Interviewer: The target is a bacterial DUF5615 domain-containing protein: MKIKLMLDEDVQIELASALKAEGIDAISAQEFGRKGLPDEEQLNFANNNGRVIFTYNVGDFVKLHGTFITQGRDHQGIVVSKQLPISQALKGLLRLVNTLSADEMANRLEFLSNWLE

The starting nanobody, numbered sequentially along its chain, is: QVQLVESGGGLVQAGGSLRLSCTASGRTLDNYVFAWFRQAPGKERDRVSAILWGLGITWYHDSVKGRFTISRDNAKNTVYLQMNSLKPEDTAVYYCAAQGFYRAKKPNFFDYWGQGTQVTVSS

Here is the predicted structure of the unmutated complex.
């Protein structure tokens, strides 16, 4: 099954459009009025919609990932990155989505830097 | 590679206390979840408690909440399980396990395991 993405509120909304133009099922938290919500609520929303979340909030989502693993809670996948220009974020996300399946991303934390070469 | 060595098991009377230790060898442990599992004869292995090394976030199975405490010591690369108010039902082989969370699998699937230490609680 192909990865579906959700972009966290701190990610450029234009990246969602760029991903869609490449044929990737991507939504933005900003598009659904979810800006300003707690990080765990964003992760839970992504999980309930079968989506891997992409965020520039490395510290908080690494903590959330560790919390879920420690507590034995499932999630659909997390990709973290430092702030990047849209073109670089797009390149890394396309490579990731074209390499990994949704099942392979489940309960997984990935750093986008590993996908940029 | 992480290698895990447990110690501190033994025989204790009900109501007593034991402290298990799990010493980890390897590199930086910040990105590891450590857990204690136990297995009684004829039963499945159960997760008892867990700690996220880097942040100190903890988890306890309901059967041990309030009686067991997990902690870690950065200087000694050691995870502890303080077991108080022990019951005969706590009798089991206790295993230390570790999982790096770069590529987490399902819960209870851990990459590294110790050999186990016997805890026997007599009535």
């Amino acid at each position: 099954m192909k990865i579906k993405l959700m972009l966290d509120e701190d990610v450029q909304i234009e990246l969602a459009s760029a991903l869609k133009a490449e044929g990737i099922d991507a939504i933005s938290a900003q598009e659904f009025g979810r800006k300003g919500l707690p990080d765990e609520e964003q992760l839970n929303f992504a999980n309930n919609n079968g989506r891997v979340i992409f965020t520039y909030n490395v510290g908080d989502f690494v903590k959330l990932h560790g919390t879920f693993i420690t507590q034995g809670r499932d999630h659909q996948g997390i990709v973290v990155s430092k702030q990047l220009p849209i073109s670089q974020a797009l390149k890394g996300l396309l490579r990731l989505v074209n390499t990994l399946s949704a099942d392979e991303m489940a309960n997984r934390l990935e750093f986008l830097s590993n996908w940029l070469e | 590679q992480v290698q895990l060595v447990e110690s501190g098991g033994g025989l204790v009377q009900a109501g007593g206390s034991l402290r298990l230790s799990c010493t980890a060898s390897g590199r930086t442990l910040d990105n590891y979840v450590f857990a204690w599992f136990r297995q009684a004869p004829g039963k499945e292995r159960d997760r008892v408690s867990a700690i996220l090394w880097g942040l100190g976030i903890t988890w306890y199975h309901d059967s041990v909440k309030g009686r067991f405490t997990i902690s870690r010591d950065n200087a000694k690369n050691t995870v502890y399980l303080q077991m108080n108010s022990l019951k005969p039902e706590d009798t089991a082989v206790y295993y230390c396990a570790a999982q790096g969370f770069y590529r987490a699998k399902k819960p209870n699937f851990f990459d590294y395991w110790g050999q186990g230490t016997q805890v026997t609680v007599s009535s």

Designer: Every structure and outcome here comes from computation, with nothing measured in the lab.

Interviewer: What does the first trial, Q99R in the binder's CDR3, do?

Designer: Predicted binding is improved. Glutamine only grazes target I69, whereas arginine rests against it, probably using the nonpolar stretch of its longer side chain. Binder I57 also gains contact with target T70. The swap enters the parent sequence, the best design so far.

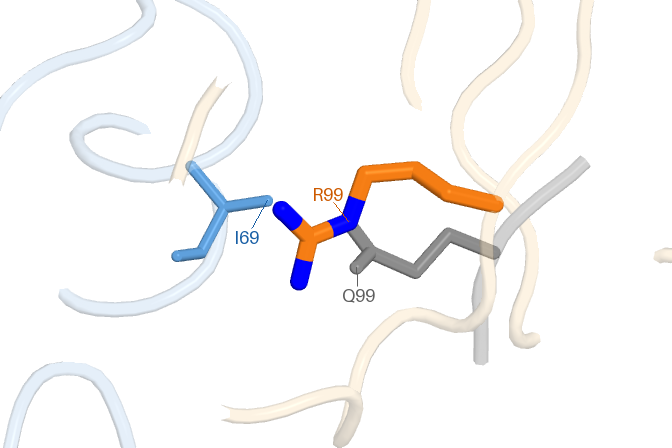
Q99R beside target I69, with the old side chain gray, the new one orange and target residues blue. Each close-up shows one of several predicted models, with close polar atoms joined by dashes; some don't hold up in repeat predictions, and the text doesn't count them.

Interviewer: And A50N, in CDR2?

Designer: Predicted affinity decreases, so alanine stays. It lies just within reach of target T70, and with asparagine the binder cannot be placed reliably. A larger, polar group may fit poorly there.

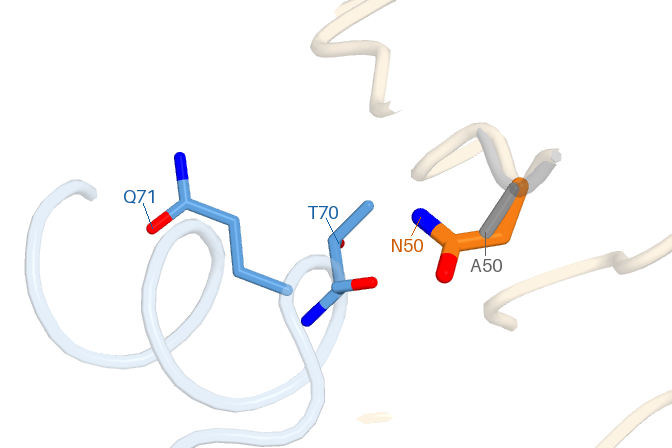
A50N, laid onto the earlier pose, near target T70 and Q71.

Interviewer: Back in CDR3, how does A104L fare?

Designer: It comes out behind in the prediction and is dropped. Alanine sits against target R108, while the leucine variant has no dependable binding pose. Limited room is a plausible cause.

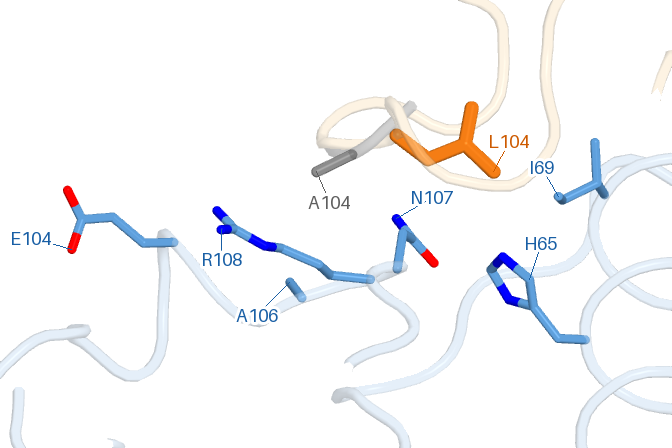
A104L with target H65, I69, E104 and A106 through R108.

Interviewer: What about V33Y in CDR1?

Designer: Predicted affinity is far lower. Valine makes a compact hydrophobic contact with target I69, and tyrosine leaves the binder's placement uncertain. I suspect the ring is too bulky for this spot against the helix. Valine remains.

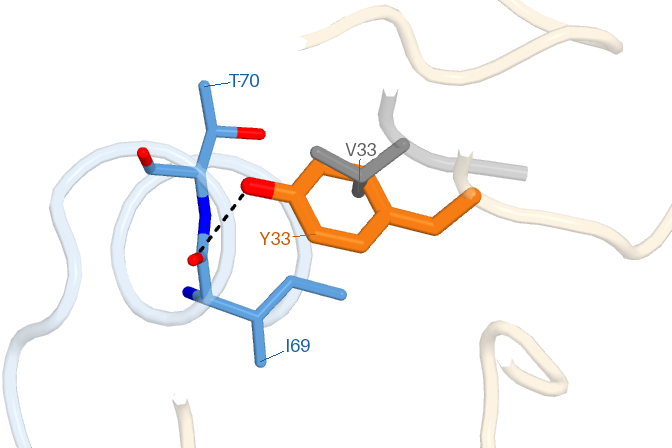
V33Y near target I69 and T70.

Interviewer: What happens with Y102E in CDR3?

Designer: The calculation disfavors it, so tyrosine stays. The ring lies against L109 and F111 on a target strand, whereas glutamate merely brushes target E110. Binder I57 also loses target T70, and binder F101 loses its backbone hydrogen bond to target H65. A carboxylate seems a poor match for a hydrophobic patch with an acidic neighbor.

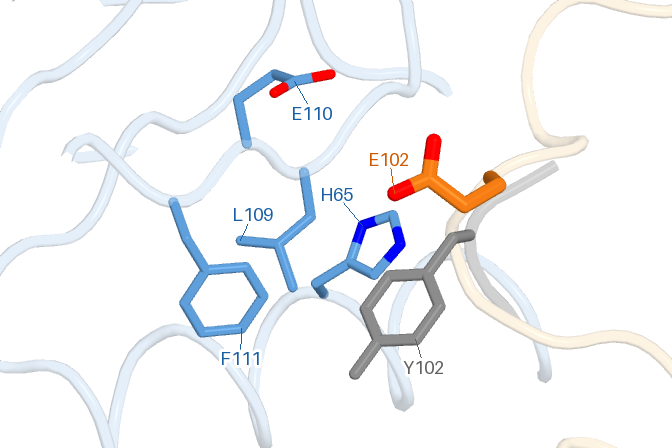
Y102E with target H65, L109, E110 and F111.

Interviewer: And next door, F101S?

Designer: Predicted binding is reduced. Phenylalanine covers target V62, H65, G66 and L109, and its backbone hydrogen-bonds to H65. Serine yields no trustworthy pose, perhaps because it is too small and polar for this surface. It isn't kept.

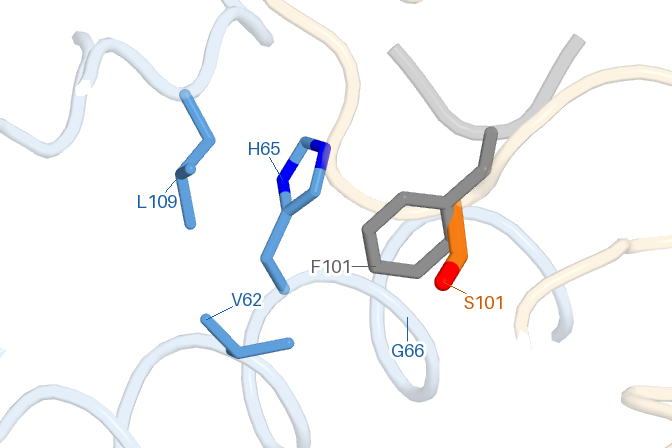
F101S with target V62, H65, G66 and L109.

Interviewer: Further along CDR3, what does P107A do?

Designer: Predicted affinity increases. Alanine keeps proline's contacts with the target loop at G72, R73 and D74, and adds a backbone hydrogen bond to D74. Proline has no amide hydrogen to donate and constrains the backbone, so removing it may be what permits that bond. A107 joins the parent sequence.

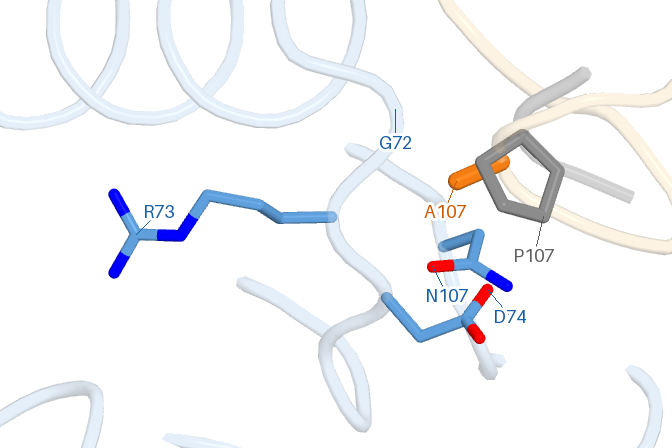
P107A with target G72, R73, D74 and N107.

Interviewer: How about F101M?

Designer: It comes out ahead in the prediction and is carried forward. The backbone bond to target H65 survives, but the ring's packing against target V62, H65, G66, I69 and L109 goes. Binder V33, Y102 and A104 gain contacts with target T70, H65 and R108, respectively. Binder Y102 loses a backbone bond to target L109, and binder R103 leaves the like-charged target R108. Flexible methionine may let the loop settle differently, though these mixed changes don't clearly explain the gain.

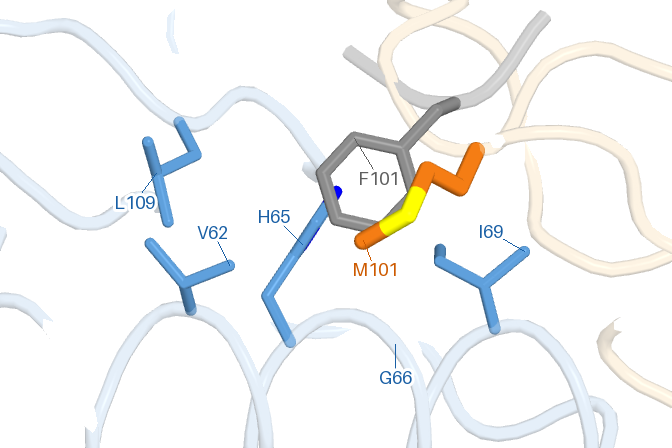
F101M with target V62, H65, G66, I69 and L109.

Interviewer: What does I57L do in CDR2?

Designer: Predicted binding is essentially unchanged. Isoleucine touches target T67 and T70, and leucine keeps only T67. These similarly sized hydrophobic residues appear interchangeable here, and the parent sequence retains isoleucine.

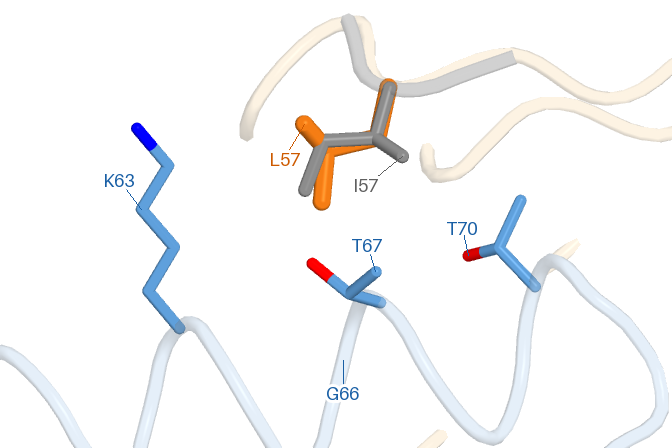
I57L with target K63, G66, T67 and T70.

Interviewer: And Y102V?

Designer: Predicted affinity drops sharply, and the swap is discarded. Tyrosine now lies against target H65 and L109, while valine scarcely reaches L109. Taken with the glutamate result, this suggests the site needs the ring's reach and broad face, beyond simple hydrophobicity.

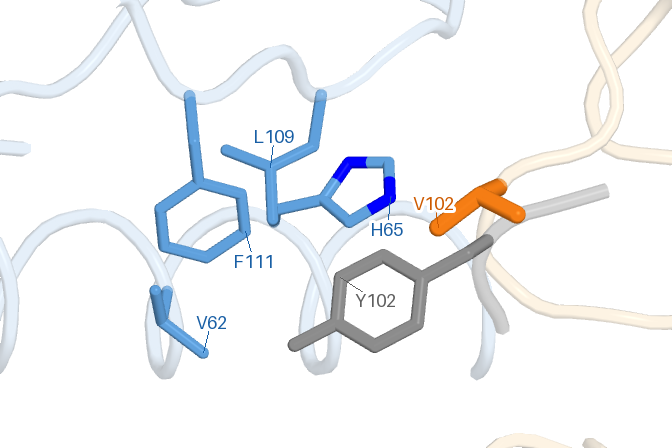
Y102V with target V62, H65, L109 and F111.

Interviewer: What about I51T in CDR2?

Designer: Predicted affinity stays about level. Either residue only skims target T70, which may be why the added polarity matters little. Binder V33 loses its contact with target T70 at no evident cost. The parent sequence stands.

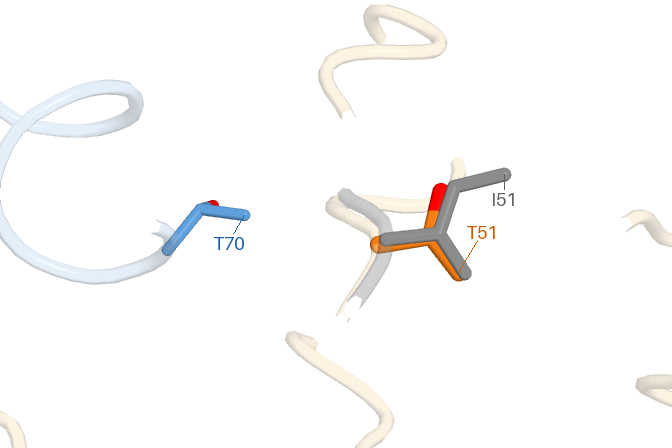
I51T near target T70.

Interviewer: How does the CDR3 combination M101L/K105Y/A107V fare?

Designer: It falls far behind in the prediction and isn't kept. Leucine preserves the backbone bond to target H65 and adds packing against target H65, G66 and I69. Position 105 stays marginal, trading a slight contact with target N107 for slight ones with target E104 and A106. Valine loses alanine's contacts with target I69, G72 and R73, along with the bond to D74. That loss is a likely contributor, but no swap is isolated.

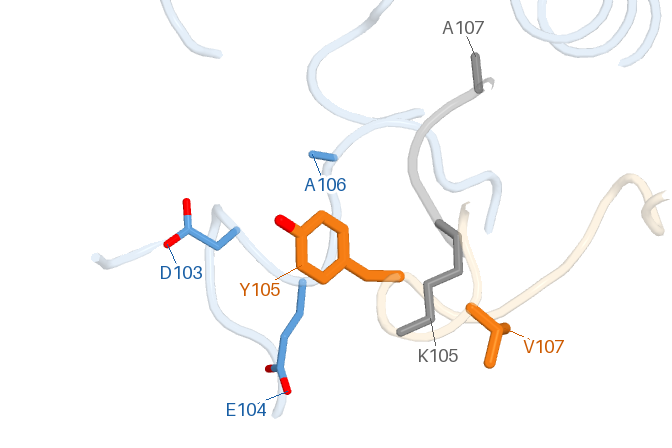
A107V and K105Y, with the old binder laid onto the new pose, and target D103, E104 and A106.

Interviewer: And G100D/M101F/Y102T?

Designer: The calculation strongly disfavors it, so none is carried forward. Neither residue at 100 holds a lasting contact. Phenylalanine keeps the backbone bond and regains target V62, H65 and G66, but threonine only grazes target L109 and F111. Binder W59 gains a hydrogen bond to target Q71's backbone, while binder R47 loses one to target T70's. Binder I57 and A107 slip off target T70 and I69, respectively. Losing tyrosine fits the earlier pattern, though the other swaps could share the blame.

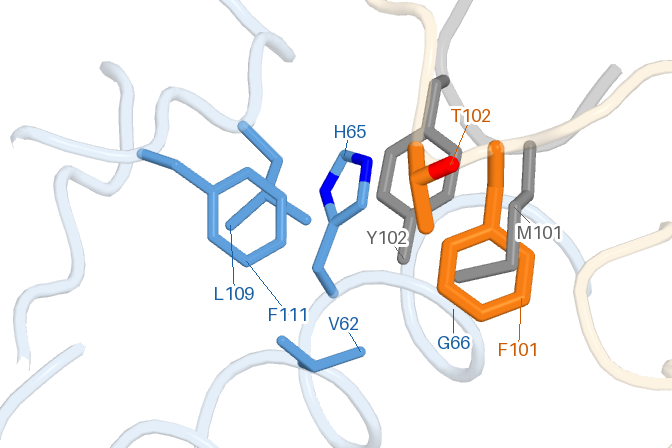
M101F and Y102T with target V62, H65, G66, L109 and F111.

Interviewer: What does A104I do?

Designer: Predicted affinity is lower, and alanine stays. Both residues touch target R108, so the contacts don't explain the decline. With leucine also disfavored, I infer that bulky hydrophobic side chains suit this position poorly.

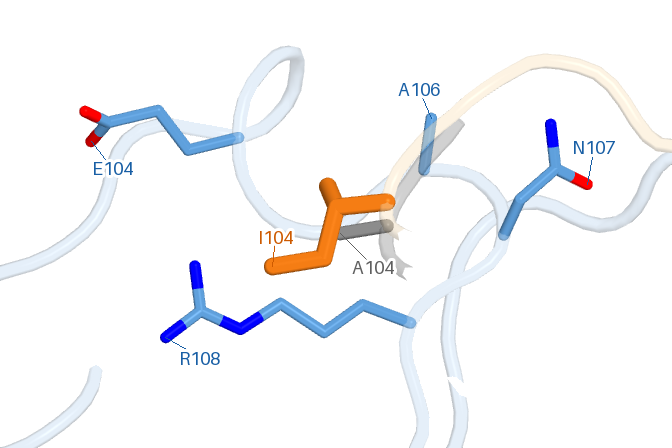
A104I with target E104, A106, N107 and R108.

Interviewer: And A107E?

Designer: Predicted binding is reduced, so it is set aside. Glutamate gives up alanine's contacts with target I69, G72 and R73 and the backbone bond to D74, although binder Y102 gains target F111. Its size, or its charge near the acidic D74, may keep it from nestling against the loop.

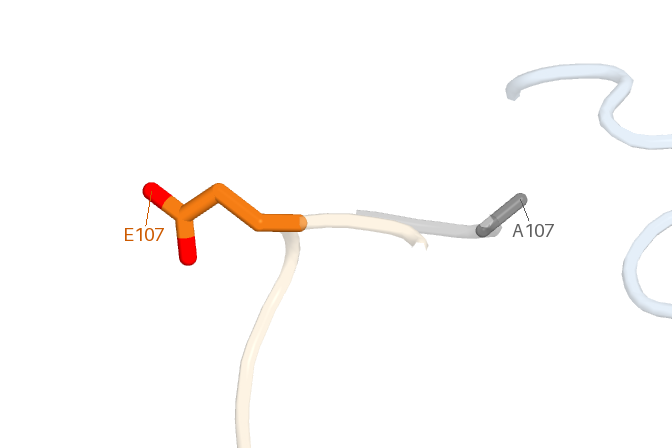
A107E, with the old binder laid onto the new pose and no target residue close enough to draw.

Interviewer: What happens with I57L/R103S/A104G?

Designer: Predicted affinity increases, and all three enter the parent sequence. Position 57 shifts from target T67 and T70 to K63, G66 and T67. Serine lacks even arginine's faint contact with target N107. Glycine trades alanine's packing against target R108 for light contacts with target A106, N107 and R108, and binder A107 gains packing against target D74. Since I57L alone is neutral in the prediction, the smaller CDR3 residues probably contribute, perhaps by easing the loop's fit, but neither can be credited separately.

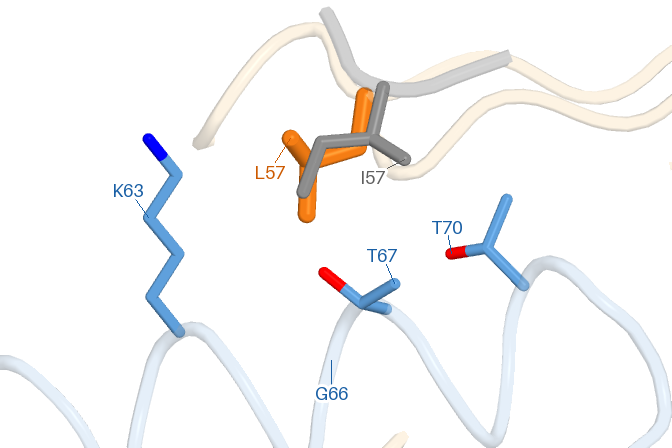
I57L with target K63, G66, T67 and T70.

Interviewer: Which design is best overall?

Designer: That last one, carrying I57L/Q99R/F101M/R103S/A104G/P107A. Its predicted affinity is far higher than the starting design's, and its interface is modelled with confidence. Its sequence is: QVQLVESGGGLVQAGGSLRLSCTASGRTLDNYVFAWFRQAPGKERDRVSAILWGLGLTWYHDSVKGRFTISRDNAKNTVYLQMNSLKPEDTAVYYCAARGMYSGKKANFFDYWGQGTQVTVSS

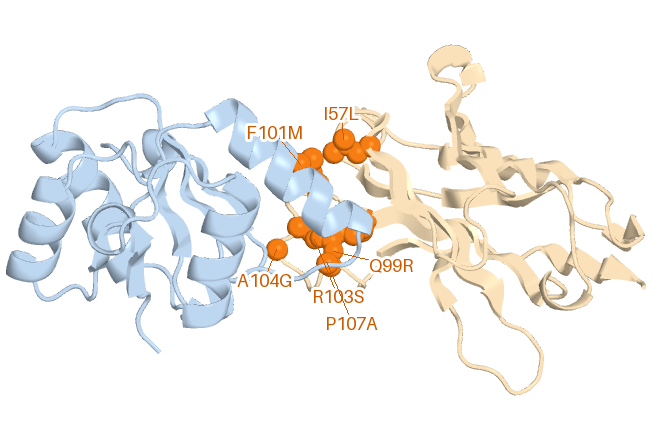
The final complex, with the target pale blue, the binder pale orange and side chains that differ from the start as orange spheres.

Interviewer: What does this target want from a binder?

Designer: The predictions favor covering its helix from K63 to Q71, the following loop and the strand at L109. Binder L52, L57 and W59 lay nonpolar surface along the helix, R99 rests its long side chain on target I69, and framework R47 hydrogen-bonds to target T70's backbone.

In CDR3, they favor methionine at 101, with its backbone bonded to target H65, and tyrosine at 102, against target H65 and L109. Alanine suits 107, fitting against the target loop and bonding through its backbone to D74, while binder N108 touches target G72. Small residues at 103 and 104 are favored as part of a combination.

The predictions argue against tyrosine at binder position 33, asparagine at 50, serine at 101, giving up the ring at 102, bulky hydrophobic residues at 104, and proline or glutamate at 107.